The target is Lar-like restriction alleviation protein.

Target sequence: MDDKTRALLGDQEAAKRLTEAGVLLPCPFCGGEAIAEYDTIELFEYEVFCRDCGVMPASSEDEQVARLAWNSRAPILSAEELEMLEGMGWT

Starting binder sequence: SREKLEYLQRMLQAYRRGARAGRVTDVELAWLKAAVKRVTRLVDFYADKFAAASEGEYEARYEYRQYLIEYRQLAADLRELVERLEAQQ

Structure prediction before any mutation:
Amino acid sequence: MDDKTRALLGDQEAAKRLTEAGVLLPCPFCGGEAIAEYDTIELFEYEVFCRDCGVMPASSEDEQVARLAWNSRAPILSAEELEMLEGMGWT
Amino acid sequence: SREKLEYLQRMLQAYRRGARAGRVTDVELAWLKAAVKRVTRLVDFYADKFAAASEGEYEARYEYRQYLIEYRQLAADLRELVERLEAQQ
Repeated sequence: MDDKTRALLGDQEAAKRLTEAGVLLPCPFCGGEAIAEYDTIELFEYEVFCRDCGVMPASSEDEQVARLAWNSRAPILSAEELEMLEGMGWT
Repeated sequence: SREKLEYLQRMLQAYRRGARAGRVTDVELAWLKAAVKRVTRLVDFYADKFAAASEGEYEARYEYRQYLIEYRQLAADLRELVERLEAQQ
């Protein structure tokens, strides 16, 4: 199971690896592309939001924190269940 | 800016559609709560700009007041949605 799939299932360590690699997951609302940009006008923070529907997590002065917040998803599986699937399927 | 306000208004409608469809999970609710906080900071930003604007800055003062009105309404609408969704959980 690749890191994109793991992160979509709520694996926080996979979300960290994607974030460090500069990858942004699709929007969880509409599947649209994420935009990361720095707000130079109002709040002076990094914003990561959906190009199509505009949803975003909390912005941050730290770009990597904003990117990680975007890549962090609700766990559909527990950490134990994810580890079991990883051990069974692709080791 | 006007473009950011338009994005945030679109965001509100996306959350409303998701709520009506029963598609707001714990992650989306957390994102919505973060949106409330961020829009509240925008309210504070424009309230401060309006209060600091001098009497001779008529156009800027008017513009800040219009953003303040719009962001206050947006914050209220987002808060109402959070309350509705939490009552359903």

All structures and binding outcomes here are computed predictions, and none comes from an assay.

## Step 1: E28D

With the starting design as the reference, would E28D be a setback for this binder?

Prediction: Yes, binding worsens. The binder's loop residue Glu28 rests against target Phe29. Aspartate keeps the charge but is one carbon shorter and may lose that contact, though the variant has no reliable pose to confirm this.

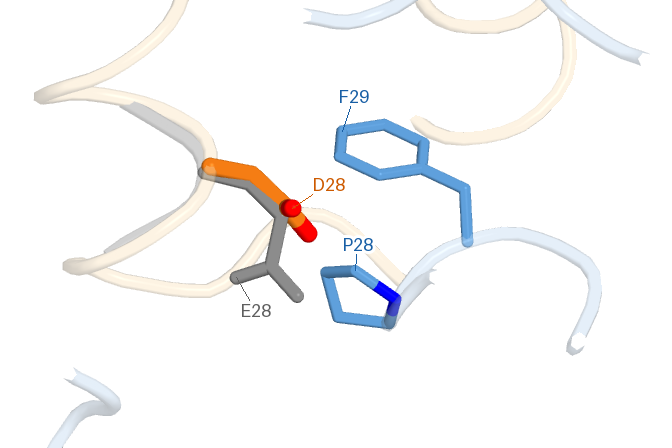
E28D laid onto the reference pose near target Pro28 and Phe29, with the old side chain gray, the new one orange and target residues blue. Here and below, any dashes link polar atoms that lie close in one sampled model; the text goes by what most predictions agree on, which may be fewer bonds.

## Step 2: Y7R

How is binding affected by Y7R?

Prediction: Positively, and by a wide margin. In the binder's first helix, Tyr7 lies against target Phe49 and Arg51. Arginine keeps the Phe49 contact, reaches target Gly54 and forms a salt bridge with target Glu47. Its long stem and charged tip probably suit a site with an aromatic ring beside an acid. This variant becomes the reference.

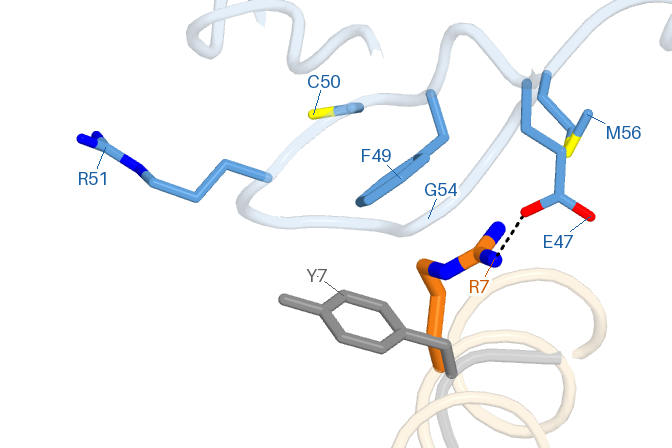
Y7R with target Glu47, Phe49, Arg51 and Gly54.

## Step 3: S1T/L42I

Would the S1T/L42I variant bind better or worse than the reference?

Prediction: Worse. At the binder's N-terminus, Thr1 keeps the backbone hydrogen bond to target Glu42 and adds contact with target Ile41. In the second helix, Ile42 meets target Glu42 and Leu43 just as leucine does. These contacts do not explain the decline.

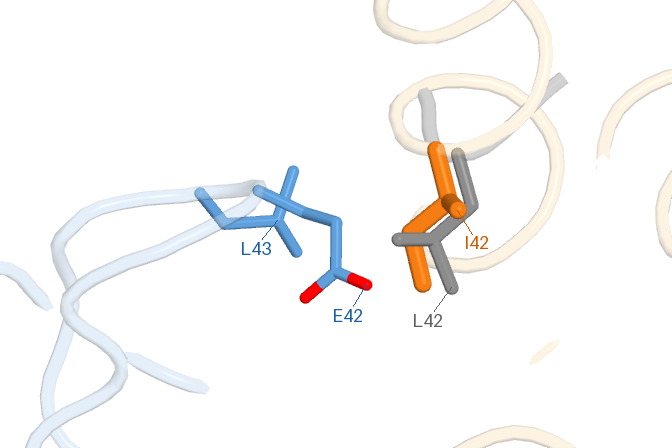
L42I beside target Glu42 and Leu43.

## Step 4: E28F/W31V

Would E28F/W31V be a move backward?

Prediction: Yes, binding worsens sharply. Trp31, in the binder's second helix, spreads across target Pro28, Val55, Met56, Pro57 and Trp70, whereas valine reaches only Pro57 and Ile76. Binder Phe28 retains target Phe29 and also meets Ile76. Losing the broad ring is a likely cause, though the two substitutions are not separated here.

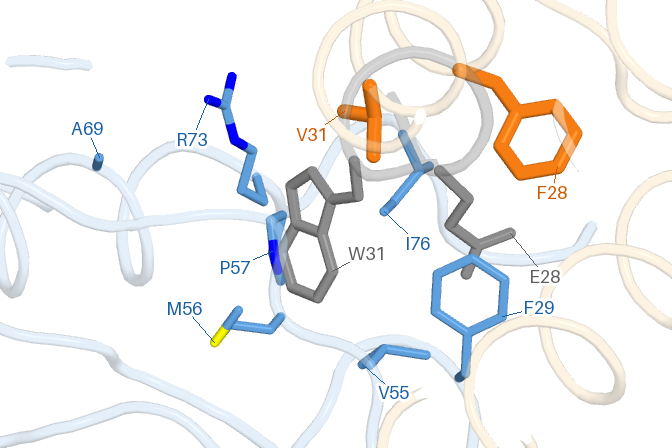
W31V and E28F with target Phe29, Val55, Pro57 and Ile76.

## Step 5: K4L/W31Y

How does K4L/W31Y affect binding?

Prediction: Very negatively. Lys4, in the binder's first helix, forms salt bridges with target Asp39, Glu42 and Glu47, which leucine cannot make. Tyrosine also offers a smaller ring than binder Trp31. Either change could be costly, and the variant yields no dependable pose to inspect.

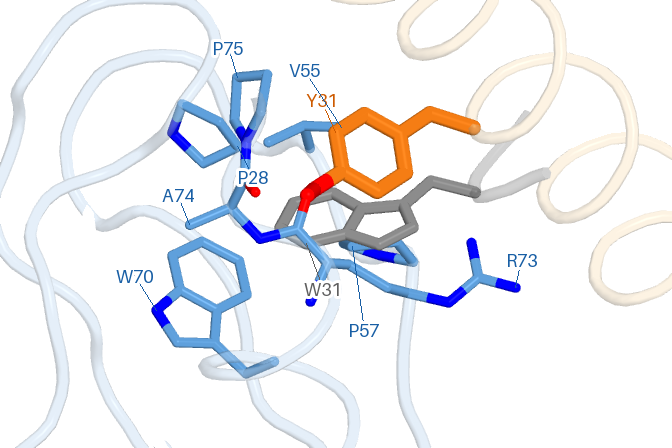
W31Y near target Pro28, Val55, Pro57 and Trp70.

## Step 6: A34V

Would the A34V variant bind better or worse than the reference?

Prediction: Far worse. Ala34, in the binder's second helix, sits against target Ala58, while valine meets Pro57 instead. Other contacts shift too: binder Trp31 loses target Met56, and binder Arg10 loses its hydrogen bond to target Asp52. The branched side chain may disturb a close fit that a methyl group allows.

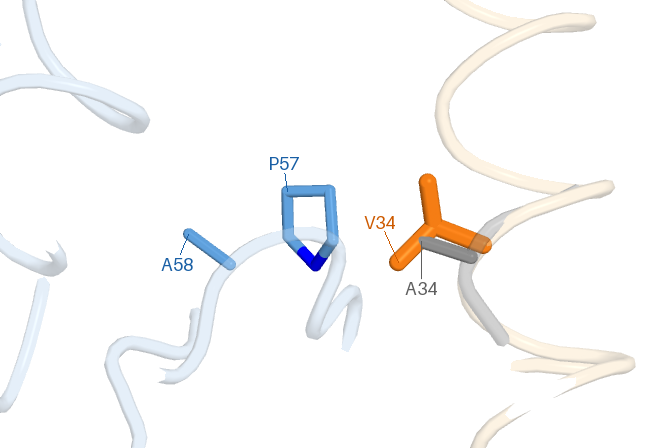
A34V beside target Pro57 and Ala58.

## Step 7: R10F/M11W

Would R10F/M11W set this binder back?

Prediction: Yes, badly. In the binder's first helix, Arg10 hydrogen-bonds to the backbone of target Asp52. Neighboring Met11 makes a backbone-to-backbone hydrogen bond with target Cys53 and lies on Gly54 and Val55. Two bulky rings may fit poorly so close to the target's loop, but no trustworthy pose emerges to show it.

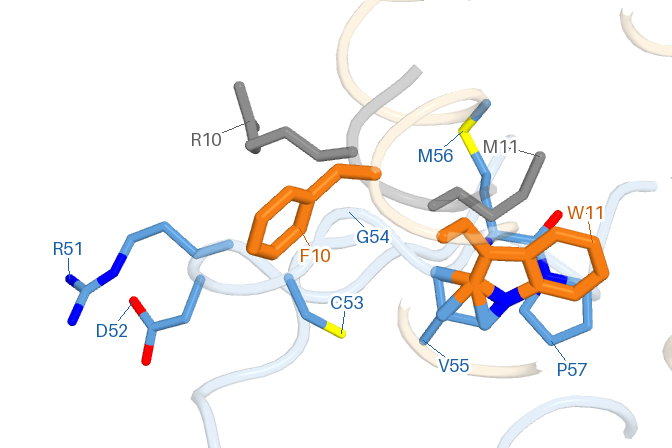
R10F and M11W along the target loop from Arg51 to Pro57.

## Step 8: W31F/R41K

How is binding affected by W31F/R41K?

Prediction: Negatively, and strongly so. Binder Phe31 keeps target Pro28, Val55, Pro57 and Trp70 but misses Met56. Farther along the second helix, Lys41 preserves arginine's contact with target Leu43 and its salt bridge to Glu45. Binder Ala14 and Ala34 lose target Cys53 and Ala58, respectively. A smaller ring may seat the binder differently, though R41K could share the blame.

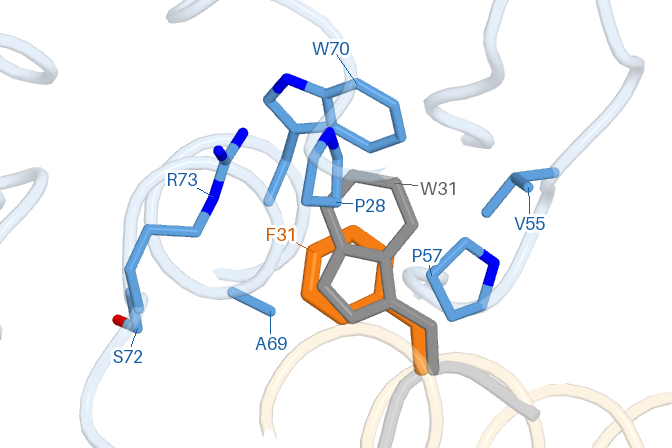
W31F with target Pro28, Val55, Pro57 and Trp70, the old binder laid onto the new pose.

## Step 9: W31R

Would the W31R variant bind better or worse than the reference?

Prediction: Much worse. Binder Arg31 hydrogen-bonds to the backbone of target Ala69 and Ser72, but keeps only Pro57 among tryptophan's partners. The new polar bonds apparently cannot replace a flat ring covering a largely nonpolar patch.

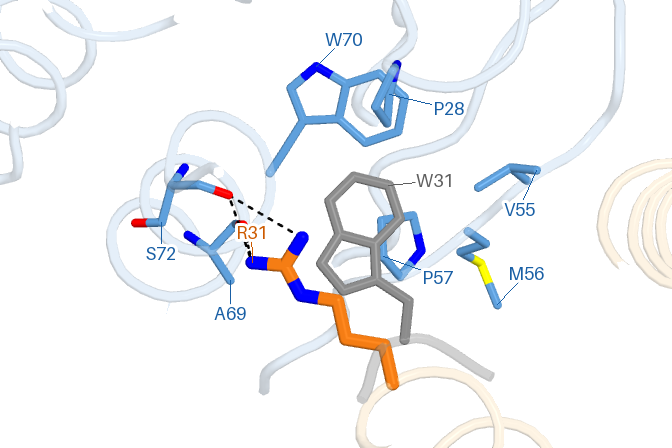
W31R among target Pro57, Ala69, Trp70 and Ser72.

## Step 10: R7E/A34E

Would R7E/A34E be a setback?

Prediction: Yes, binding worsens. Binder Glu7 still touches target Phe49 but cannot form a salt bridge with Glu47, and binder Glu34 stays against target Ala58. The salt bridge from binder Lys4 to target Glu42 also disappears. Extra negative charge probably suits this acidic surface poorly, although each substitution's share is unknown.

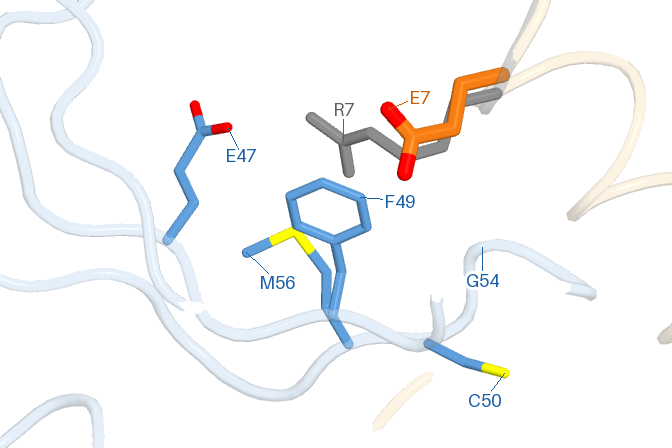
R7E near target Glu47, Phe49 and Gly54.

## Step 11: R38S

How is binding affected by R38S?

Prediction: It isn't, really. Arg38, in the binder's second helix, leans on target Leu43 and Met56 and hydrogen-bonds to the backbone of Pro57. Serine only grazes target Leu43 and Ser59. Arginine's contacts seem to bring little net benefit, perhaps because holding a flexible, charged chain in place has a cost. The reference is unchanged.

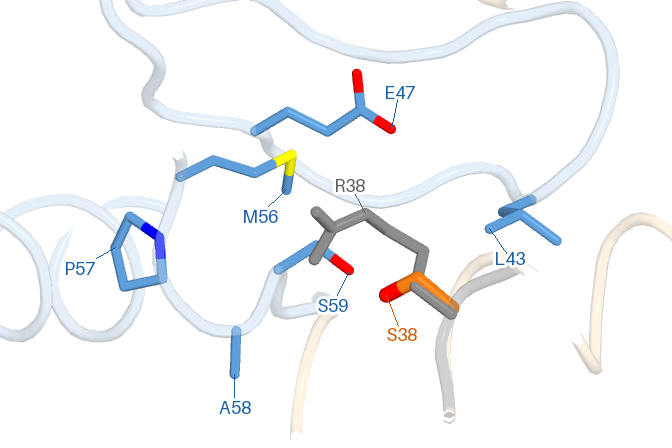
R38S with target Leu43, Met56, Pro57 and Ser59.

## Step 12: R10H/A34M

Would the R10H/A34M variant bind better or worse than the reference?

Prediction: Worse. Binder His10 keeps the hydrogen bond to target Asp52 and adds contact with Cys53. Binder Met34 touches target Pro57 as well as Ala58, while binder Val27 loses target Ala74. Crowding at position 34 would be consistent with A34V, but the contacts give no clear explanation.

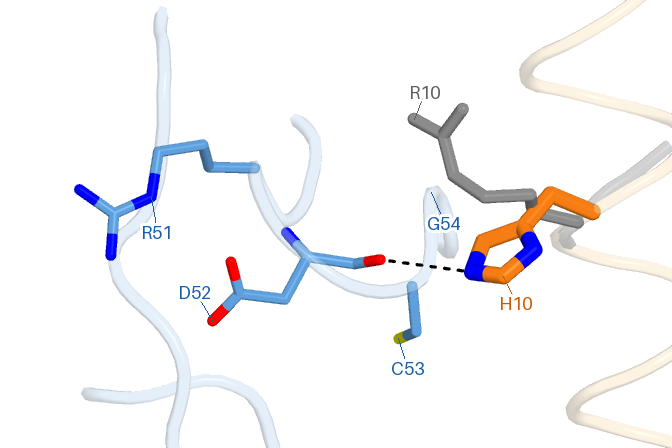
R10H beside target Arg51, Asp52, Cys53 and Gly54.

## Step 13: T25A/R38Y

Would T25A/R38Y be a move backward?

Prediction: No, a move forward. Binder Tyr38 lies against target Leu43, Glu47, Met56 and Ser59 and hydrogen-bonds to Glu47. In the binder's loop, Ala25 gives up threonine's contact with target Ala74. A rigid ring with a polar tip plausibly suits the mixed surface at position 38, but neither substitution is tested alone. Both carry forward into the new reference.

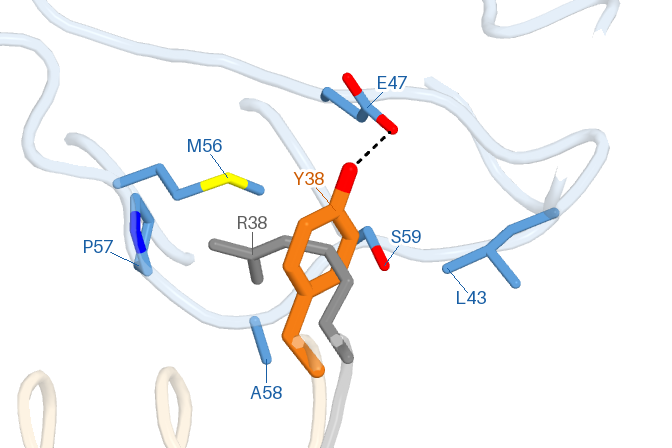
R38Y among target Leu43, Glu47, Met56 and Ser59.

## Step 14: R7Y

How does R7Y affect binding?

Prediction: Very negatively. Binder Tyr7 returns to target Phe49 and Arg51, giving up the Glu47 salt bridge and the Gly54 contact, and binder Trp31 loses target Met56. This mirrors step 2 and suggests that arginine matters even with tyrosine at position 38.

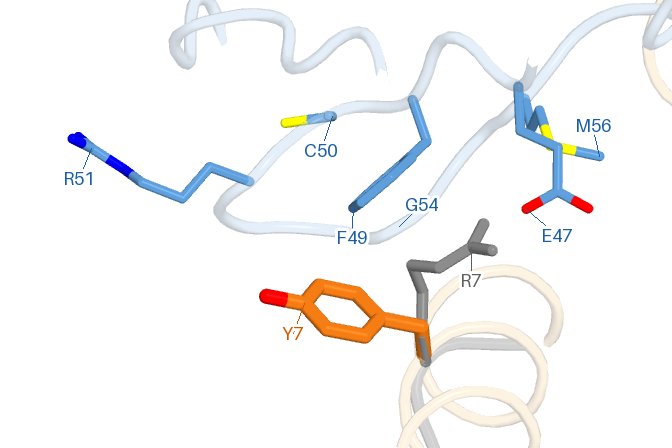
R7Y with target Glu47, Phe49, Arg51 and Gly54.

## Step 15: K4E/Y38L

Would the K4E/Y38L variant bind better or worse than the reference?

Prediction: Far worse. Binder Glu4 puts an acid where lysine pairs with target Asp39, Glu42 and Glu47, so repulsion is plausible. Binder Leu38 also lacks the hydroxyl for a hydrogen bond to Glu47. With no reliable pose, both explanations remain inferences.

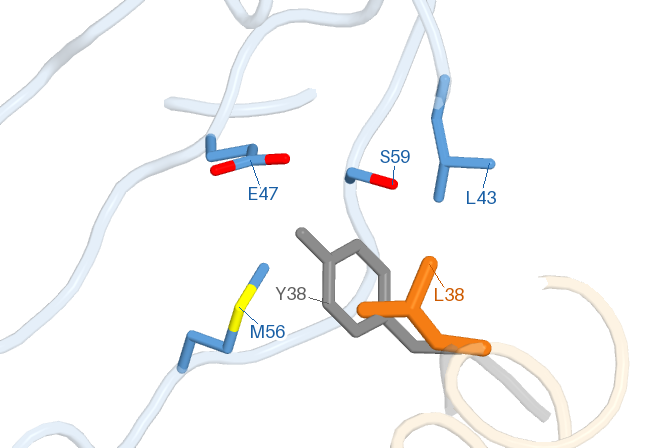
Y38L laid onto the reference pose near target Leu43, Glu47, Met56 and Ser59.

## Step 16: K4R/E57D

Would K4R/E57D set this binder back?

Prediction: Yes, binding worsens. Binder Arg4 keeps the salt bridges to target Asp39, Glu42 and Glu47, but leans on Asp39 instead of Glu42. Binder loop position 57 has no lasting target contact with either side chain. The contacts leave the loss unexplained.

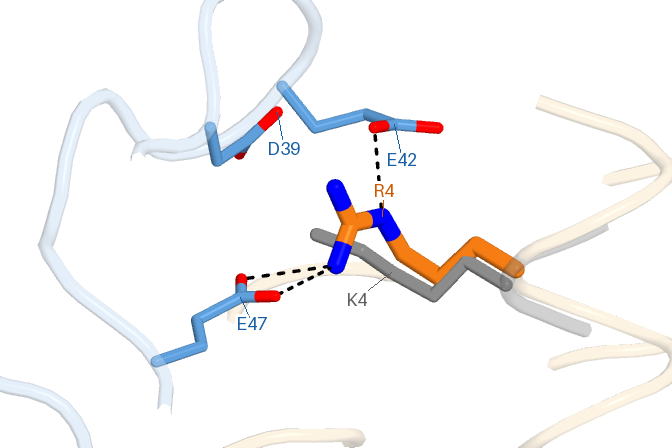
K4R with target Asp39, Glu42 and Glu47.

## Step 17: M11Y/Y46D

How is binding affected by M11Y/Y46D?

Prediction: Negatively, by a wide margin. The binder adopts a different pose, with Tyr11 against target Pro28, Phe29, Leu77 and Leu85 instead of Cys53, Gly54 and Val55. In the second helix, Asp46 loses tyrosine's packing and hydrogen bond with target Glu42. Bulk at position 11, like charges at position 46, or both may displace the binder.

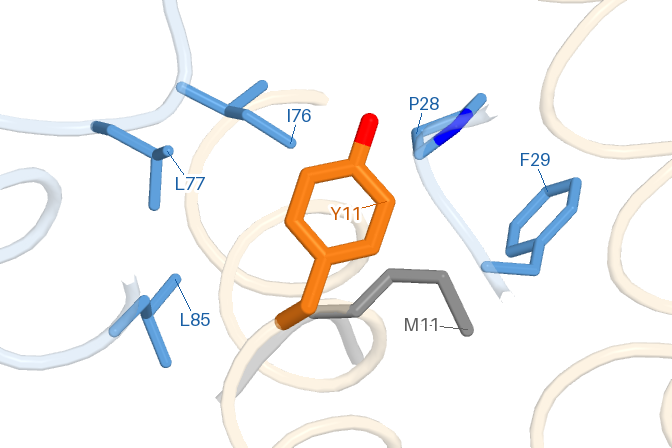
M11Y with target Pro28, Phe29, Leu77 and Leu85, the old binder laid onto the new pose.

## Step 18: W31E

Would the W31E variant bind better or worse than the reference?

Prediction: Much worse. Binder Glu31 makes no stable contact with the target, abandoning the patch that tryptophan covers. Binder Ala34 and Tyr38 also lose target Ala58 and Ser59, respectively. As with arginine, a charged side chain seems a poor match for this nonpolar site.

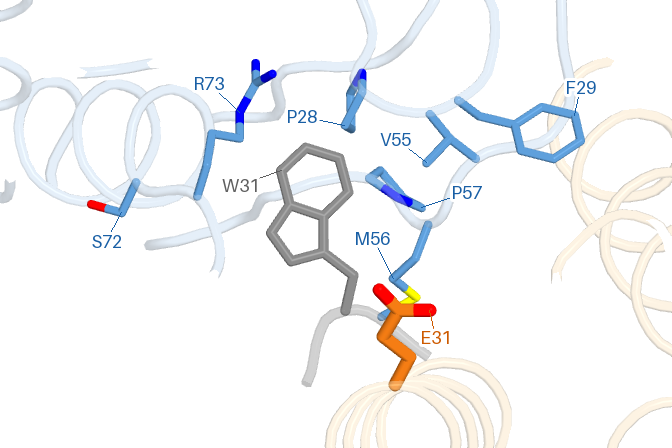
W31E near target Pro28, Val55, Met56 and Pro57.

## The best design and what the target favors

The best design is the step 13 variant, carrying Y7R/T25A/R38Y. It is predicted to bind far better than the starting design, and its interface is modelled with confidence.

Final binder sequence: SREKLERLQRMLQAYRRGARAGRVADVELAWLKAAVKYVTRLVDFYADKFAAASEGEYEARYEYRQYLIEYRQLAADLRELVERLEAQQ

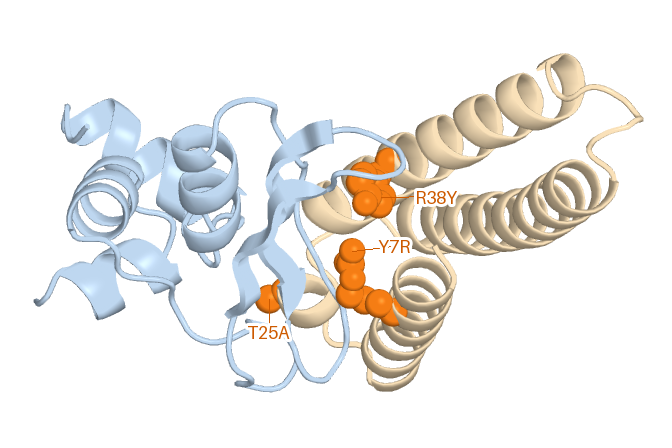
The final complex, with the target pale blue, the binder pale orange and side chains that differ from the start as orange spheres.

On the binder's first helix, the predictions favor positive charge facing the target's acids: Arg7 toward Glu47 and, on evidence from paired substitutions only, Lys4 toward Asp39, Glu42 and Glu47. Binder Arg10 and Met11 follow the target loop from Asp52 to Val55.

On the second helix, they favor the broad ring of Trp31 over the nonpolar patch around target Pro57, and a small Ala34 against target Ala58. Binder Tyr38, tested together with Ala25, supplies a ring and a hydrogen bond to target Glu47. Binder Arg41 pairs with target Glu45, while Leu42, Phe45 and Tyr46 gather around target Glu42.

The predictions argue against smaller or charged residues at binder position 31, tyrosine at 7 and added bulk at 34. Paired substitutions also caution against acids at 4, 7 and 46 and large rings at 10 and 11. Even conservative swaps such as E28D can weaken predicted binding.